# Editing a nanobody against a GntR family transcriptional regulator

The starting design is a 119-residue nanobody (VHH) that uses all three CDR loops to sit against a mostly helical surface of its target, a GntR family transcriptional regulator from Methanomicrobiales.

Target sequence, possibly one domain of the protein: MKAYEHHEMLDAAIRLILEEGRITISVTGEEVSISLPRTRRLAEHLGIPHYYVLPHFAAMEKDGLIRRAERVGISTTSKGTDAIVSIIDQRYAGIFSERFPKKIIDLLREPPR

Starting nanobody: QVQLQESGGGLVQPGGSLRLSCAASGFTISYHTGSWVRQAPGEGREWVSSIQGRIGNIYYADSVKGRFTIARDNVKNTLYLLMDSLKSDDTAVYYCAREDQFKPGYESWGQGTQVTVSS

Modelled complex:
Amino acid sequence: MKAYEHHEMLDAAIRLILEEGRITISVTGEEVSISLPRTRRLAEHLGIPHYYVLPHFAAMEKDGLIRRAERVGISTTSKGTDAIVSIIDQRYAGIFSERFPKKIIDLLREPPR
Amino acid sequence: QVQLQESGGGLVQPGGSLRLSCAASGFTISYHTGSWVRQAPGEGREWVSSIQGRIGNIYYADSVKGRFTIARDNVKNTLYLLMDSLKSDDTAVYYCAREDQFKPGYESWGQGTQVTVSS
Repeated sequence: MKAYEHHEMLDAAIRLILEEGRITISVTGEEVSISLPRTRRLAEHLGIPHYYVLPHFAAMEKDGLIRRAERVGISTTSKGTDAIVSIIDQRYAGIFSERFPKKIIDLLREPPR
Repeated sequence: QVQLQESGGGLVQPGGSLRLSCAASGFTISYHTGSWVRQAPGEGREWVSSIQGRIGNIYYADSVKGRFTIARDNVKNTLYLLMDSLKSDDTAVYYCAREDQFKPGYESWGQGTQVTVSS
């Protein structure tokens, strides 16, 4: 019975985004949020039952990293976007810049004002 | 490896000013919440100020509002605390800290810099 840390779940979500080559970003005022992959898709990627992913997402929501976004599903809060950008910068900067335009990278790093 | 290194402390008279610096390495300071926390002799740690993430929202403890200014230089990857109108109650070791992104609390701390306010 493996417990996943928040950073491991977010890292897995980033890997799936990179694998699929698709990222959805929403901008509301100064807030930039990233849509996460659906929990079933993430469970398949991790090789674990779907019901095992749900408590981890609930914990991340409780800790203010993600929230439910109507019509989009699960997306990051500002804190969650900070965490994802930090992980990308530390571990995935090269492949992220190959897969996505510079304007997407800049938007994630510098919220509009 | 994450490192935080404070500097700029010293002895100052009441009403004086100091600027503390915290040089960060091993991570990008603007993707994290950076905080100043102080500890007076014989007391617990007291949160002073924070600047949050890419957006950079700023917060102060009531005891320092109007007197202290937190700032961040993303090019130098450095956090600052500008302290004005210093009082004897401000005497403490001042720590720069990085908040944990994933759970409550602090993940990394500097070694601290001493600020002493005495007449």

All structures and binding changes here are computed, with nothing measured at the bench. Residues are numbered sequentially along each chain, without an antibody numbering scheme.

In CDR1, binder Y31 lies against target V85, S86, D89 and R109 and hydrogen bonds to R109. Binder T28 and H32 hydrogen bond to target D89 and S86, respectively. In CDR2, R54 rests on target T81, R109 and P111, forms a salt bridge and a backbone hydrogen bond with D82, and hydrogen bonds to the backbone of L108. In CDR3, Q101 touches target A83, while F102 meets target H6, H7 and A83.

Each round edits the baseline, meaning the best design so far, and is compared with it.

## Round 1: Y31M

Following Y31M, predicted binding is reduced. The tyrosine covers target V85, S86, D89 and R109, whereas the methionine variant cannot be placed reliably. A flexible chain is probably a poor substitute for a flat ring here.

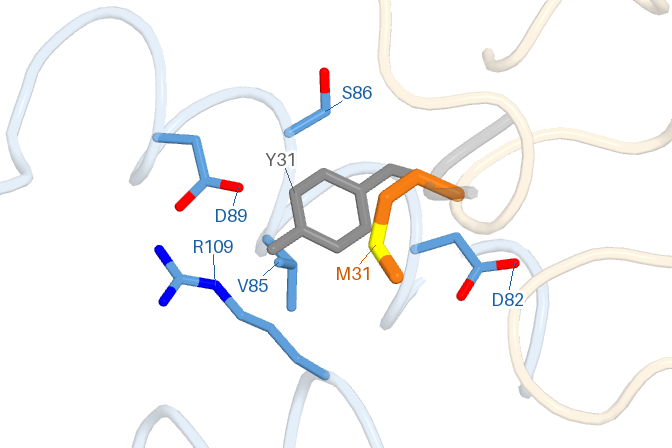
Y31M beside target V85, S86, D89 and R109, with the old side chain gray, the new one orange and target residues blue. Only one of the repeated predictions is pictured each time, with dashes for its possible hydrogen bonds; the text follows the consensus of the predictions, so the two can differ.

## Round 2: F102E

The F102E variant seems, in the prediction, to bind less strongly than the baseline. The ring's contacts with target H6, H7 and A83 give way to an uncertain docking, plausibly because a carboxylate is costly to bury where a nonpolar group fits.

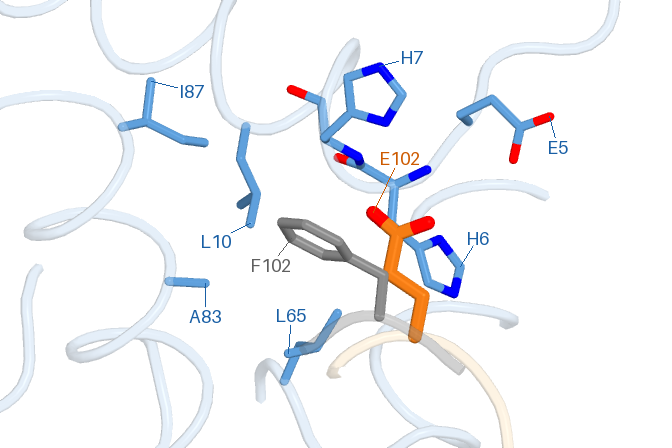
F102E laid onto the earlier pose, near target H6, H7, L10, L65 and A83.

## Round 3: I55Q + F102L

The computed consequence of I55Q + F102L is weakened binding. In the baseline, binder I55 only grazes target E30, E31, S78 and P111, while F102 is in closer contact with the target. The variant has no dependable pose. Losing the ring is a reasonable suspect, but the two effects cannot be separated.

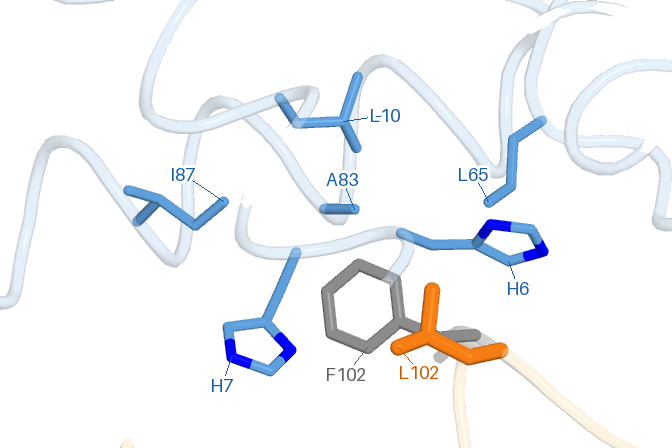
F102L laid onto the earlier pose, near target H6, H7, L10, L65 and A83.

## Round 4: Q101F

If Q101F is applied, binding is expected to go up. Glutamine touches only target A83, while phenylalanine also reaches D82, suggesting that a broad ring covers this helix better.

Other contacts shift too. Binder Y31 gains a hydrogen bond to target D89 as T28 loses its own, and binder F102 leaves target A83. Q101F is carried forward.

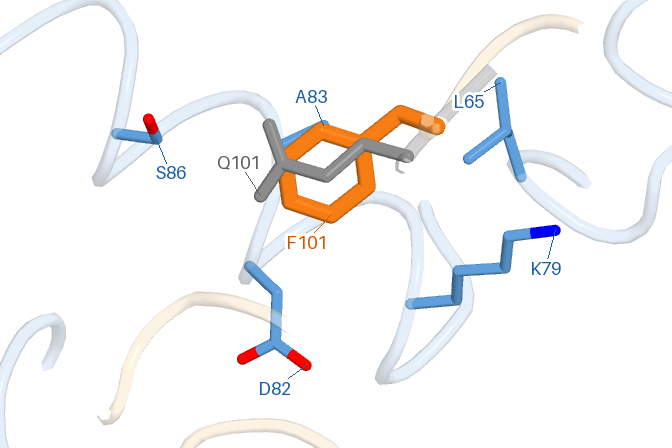
Q101F beside target K79, D82, A83 and S86.

## Round 5: G26T + F102N

After G26T + F102N, modelled binding is sharply reduced. In the baseline, G26 makes a backbone hydrogen bond to target Q90, and F102 now nestles among target H6, H7, L10 and L65. The variant's placement is unclear. Asparagine may be too polar for those leucines, or threonine may distort the backbone at 26.

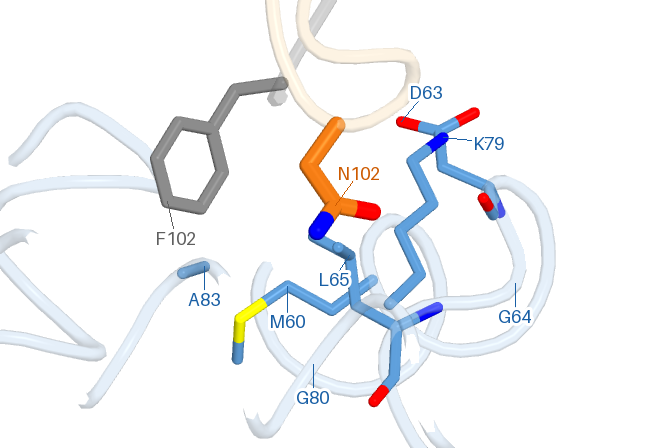
F102N laid onto the earlier pose, near target D63, L65, K79 and A83.

## Round 6: F101H

The F101H variant is predicted to bind about as strongly as the baseline. Histidine keeps the contacts with target D82 and A83, which suggests that a flat ring matters more here than hydrophobicity. Binder F102 regains target A83, and binder Y31 loses its hydrogen bond to target D89. The baseline keeps F101.

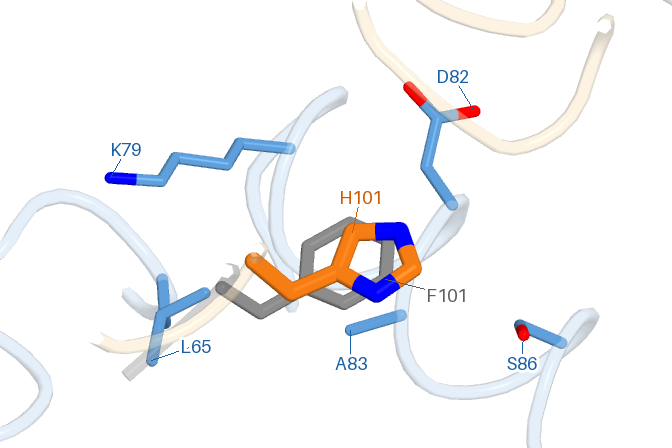
F101H beside target K79, D82, A83 and S86.

## Round 7: Y31S

The predicted consequence of Y31S is greatly weakened binding. Serine keeps a hydroxyl but is presumably far too short to span target V85, S86, D89 and R109 as tyrosine does. No convincing complex emerges.

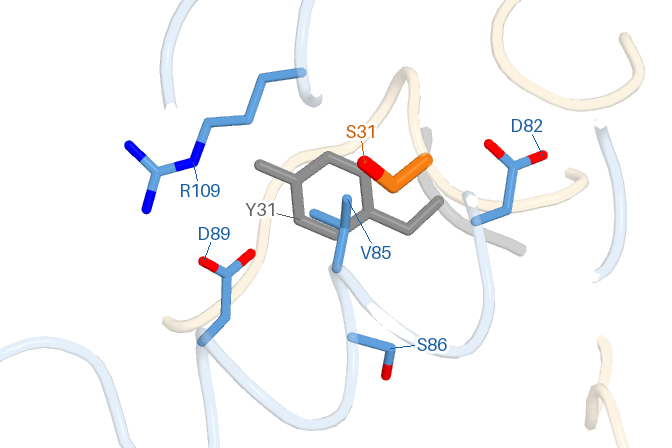
Y31S beside target V85, S86, D89 and R109.

## Round 8: F27Y + Y31I

With F27Y + Y31I applied, binding is expected to drop a long way. Binder F27 only brushes target Q90, while Y31 covers the patch around target V85 and hydrogen bonds to D89. The variant has no trustworthy pose. Losing the ring at 31 would fit the methionine and serine results, though F27Y may contribute.

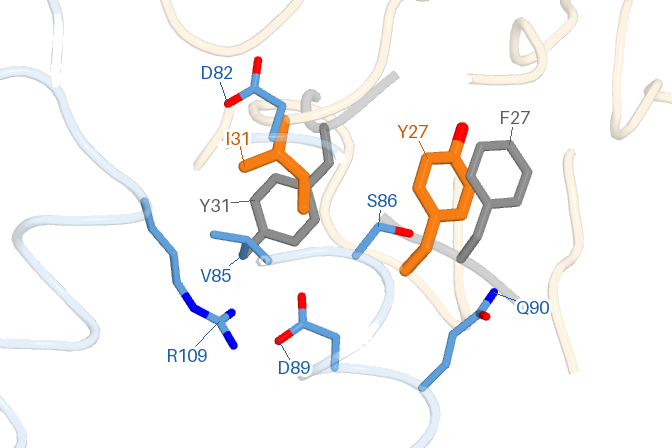
F27Y + Y31I beside target V85, S86, D89, Q90 and R109.

## Round 9: Y31F

Following Y31F, predicted binding is greatly enhanced. The ring still lies on target V85, S86, D89 and R109. Removing the hydroxyl costs its hydrogen bond to D89, but binder T28 recovers its own bond to that aspartate.

The likely reading is that the ring does the useful work. A hydroxyl must shed water to enter an interface, so its hydrogen bond need not be a net gain, especially if a neighbour can satisfy the same partner. Y31F joins Q101F in the baseline.

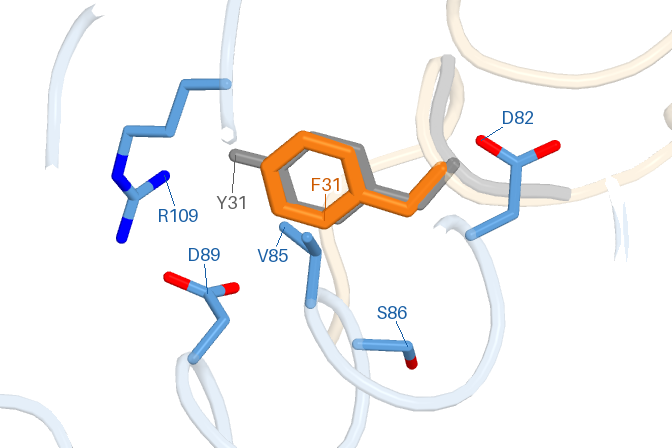
Y31F beside target V85, S86, D89 and R109.

## Round 10: F31Y + I55H

The F31Y + I55H variant appears, by computation, to bind far less strongly than the baseline. It restores the hydroxyl at 31 and replaces an isoleucine that now leans on target E30 and P111, leaving the docking unresolved. Undoing Y31F could explain the drop by itself, so this says little about histidine at 55.

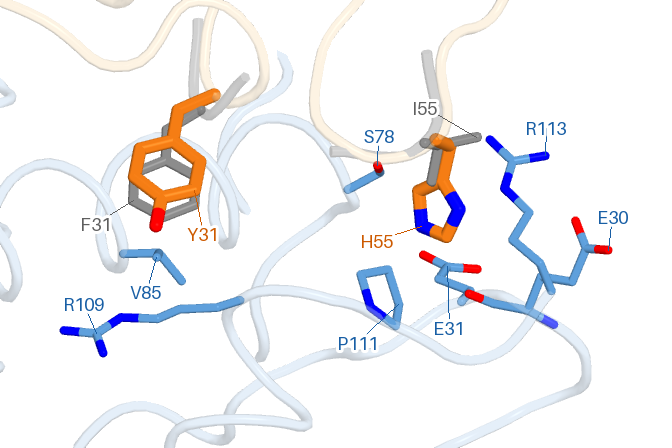
F31Y + I55H beside target E30, V85, R109 and P111.

## Round 11: G34M + E107D

The modelled consequence of G34M + E107D is strengthened binding. Neither binder position, 34 in CDR1 or 107 in CDR3, touches the target consistently before or after, so contacts do not explain the gain. Methionine might fill space within the nanobody and steady its loops, but neither edit is tested alone. Both are carried forward.

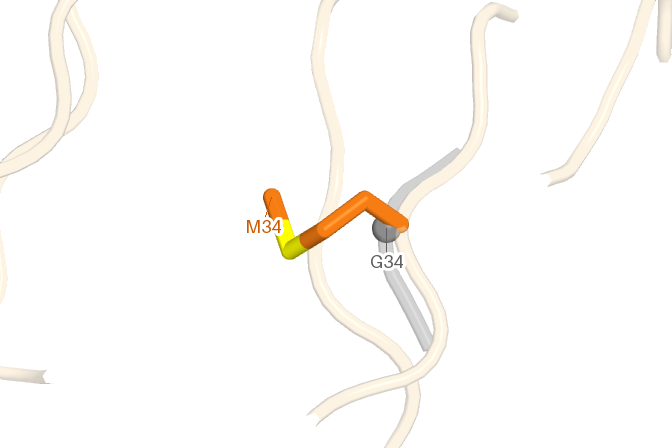
G34M, with no target residue close enough to be drawn.

## Round 12: H32S

If H32S is applied, binding is expected to fall steeply. Histidine hydrogen bonds to target S86, while serine makes no lasting contact with the target. Serine can form hydrogen bonds too, but probably lacks the reach.

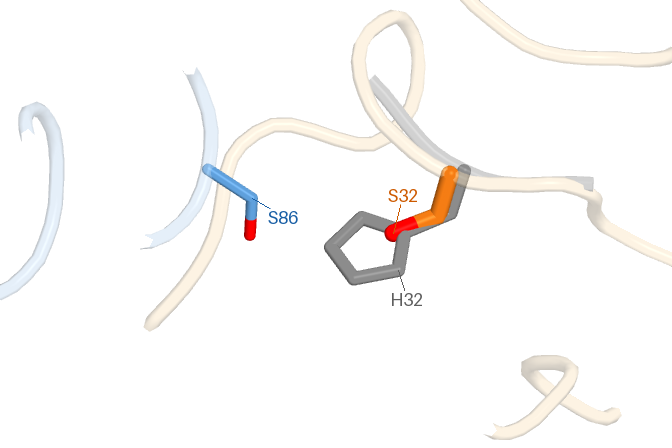
H32S beside target S86.

## Round 13: F102I

Following F102I, computed binding is much reduced. Phenylalanine fits against target H6, H7, L10 and L65, and the isoleucine variant finds no reliable placement. Hydrophobicity alone seems insufficient, perhaps because a branched chain cannot lie against the target histidines as a ring can.

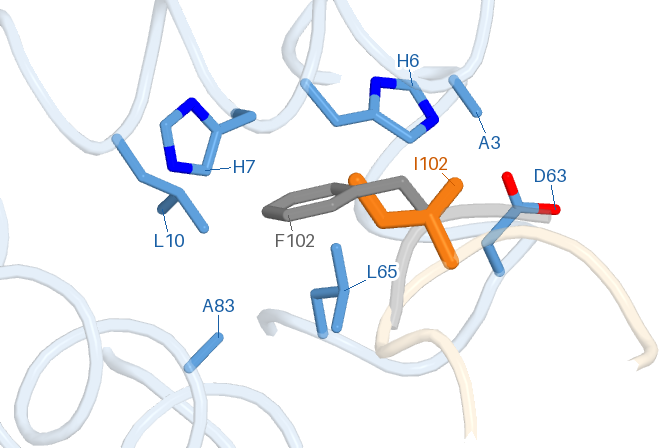
F102I beside target H6, H7, L10 and L65.

## Round 14: R54Y + I55H

The R54Y + I55H variant is predicted to bind far less strongly than the baseline. Binder R54 pairs with target D82 and hydrogen bonds to the L108 backbone, while binder I55 touches target E30 and P111. The variant's pose is uncertain. Tyrosine cannot replace the salt bridge, which is a likely cause, although I55H may share the blame.

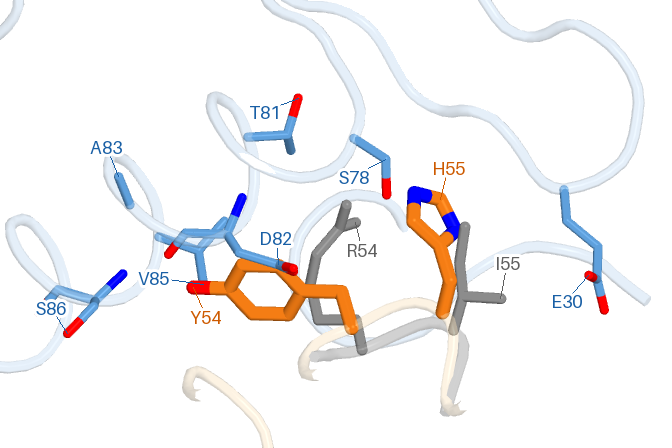
R54Y + I55H laid onto the earlier pose, near target E30, S78, T81 and D82.

## Round 15: G26L + F102D

The expected consequence of G26L + F102D is severely weakened binding. The edits alter both the glycine bonded to target Q90 and the ring beside target L10 and L65, and no clear binding mode remains. A charge at 102 is probably unwelcome, as with F102E, but the effect of G26L is not isolated.

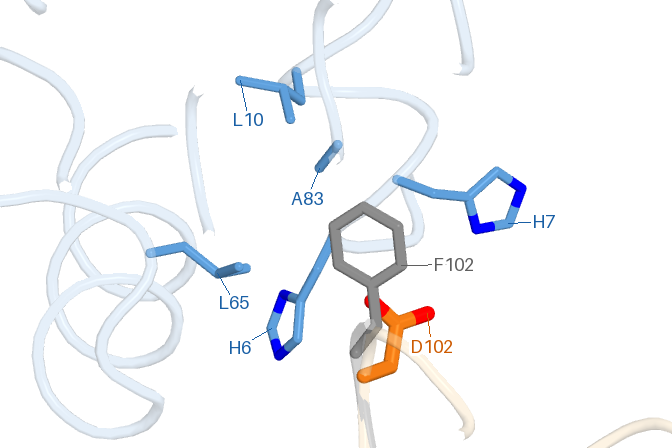
F102D laid onto the earlier pose, near target H6, H7, L10 and L65.

## Round 16: F101P

With F101P applied, predicted binding goes down sharply. The baseline ring now spans target D82, A83 and S86, whereas the proline variant cannot be docked with confidence. Proline offers less surface and restricts the backbone, so it may also displace the neighbouring binder F102.

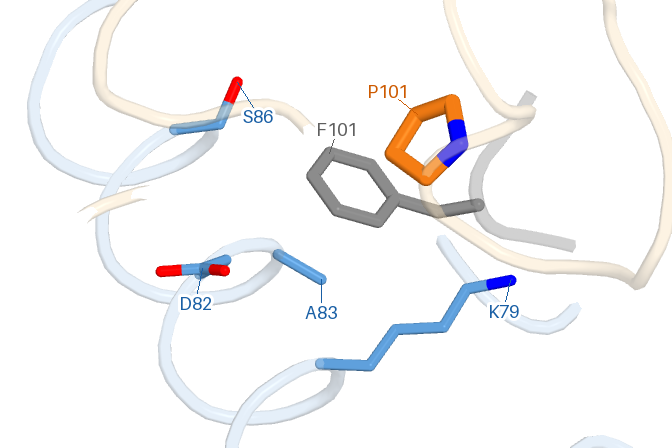
F101P beside target K79, D82, A83 and S86.

## Round 17: R54I + F101I

Following R54I + F101I, modelled binding is greatly reduced. Both original side chains meet target D82, arginine through a salt bridge and phenylalanine through packing. The variant has no well-defined pose, and losing the charge, the ring or both could be responsible.

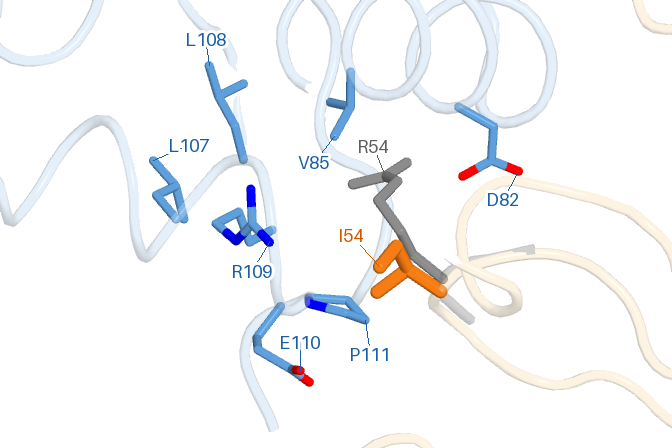
R54I laid onto the earlier pose, near target D82, L108, R109 and P111.

## The final design: Y31F + G34M + Q101F + E107D

The best design is the baseline set in round 11, which is predicted to bind far better than the start and has a confidently modelled interface.

Final nanobody: QVQLQESGGGLVQPGGSLRLSCAASGFTISFHTMSWVRQAPGEGREWVSSIQGRIGNIYYADSVKGRFTIARDNVKNTLYLLMDSLKSDDTAVYYCAREDFFKPGYDSWGQGTQVTVSS

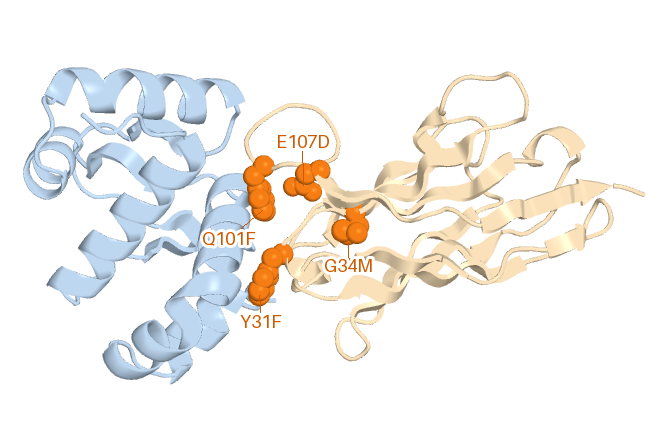
The whole final complex, with the target pale blue, the binder pale orange and the side chains that differ from the start as orange spheres.

## What this target wants from a binder

The predictions favor aromatic rings at binder positions 31, 101 and 102. At 31, phenylalanine does much better than tyrosine against target V85, S86, D89 and R109. At 101, phenylalanine or histidine serves over target D82 and A83. At 102, no tested variant matches phenylalanine among target H6, H7, L10 and L65.

They also favor keeping the surrounding polar contacts: binder H32 with target S86, T28 with target D89, G26 with target Q90, and R54 with target D82 and L108. Of these binder residues, only H32 is tested alone, and T28 is never edited. Binder I55, against target E30 and P111, changes only in paired edits. Binder M34 and D107 are favored together despite making no steady target contact.

For predicted binding, the things to avoid are non-aromatic side chains at 31 and 102, even hydrophobic ones, along with proline at 101, a short side chain at 32 and, probably, loss of the positive charge at 54.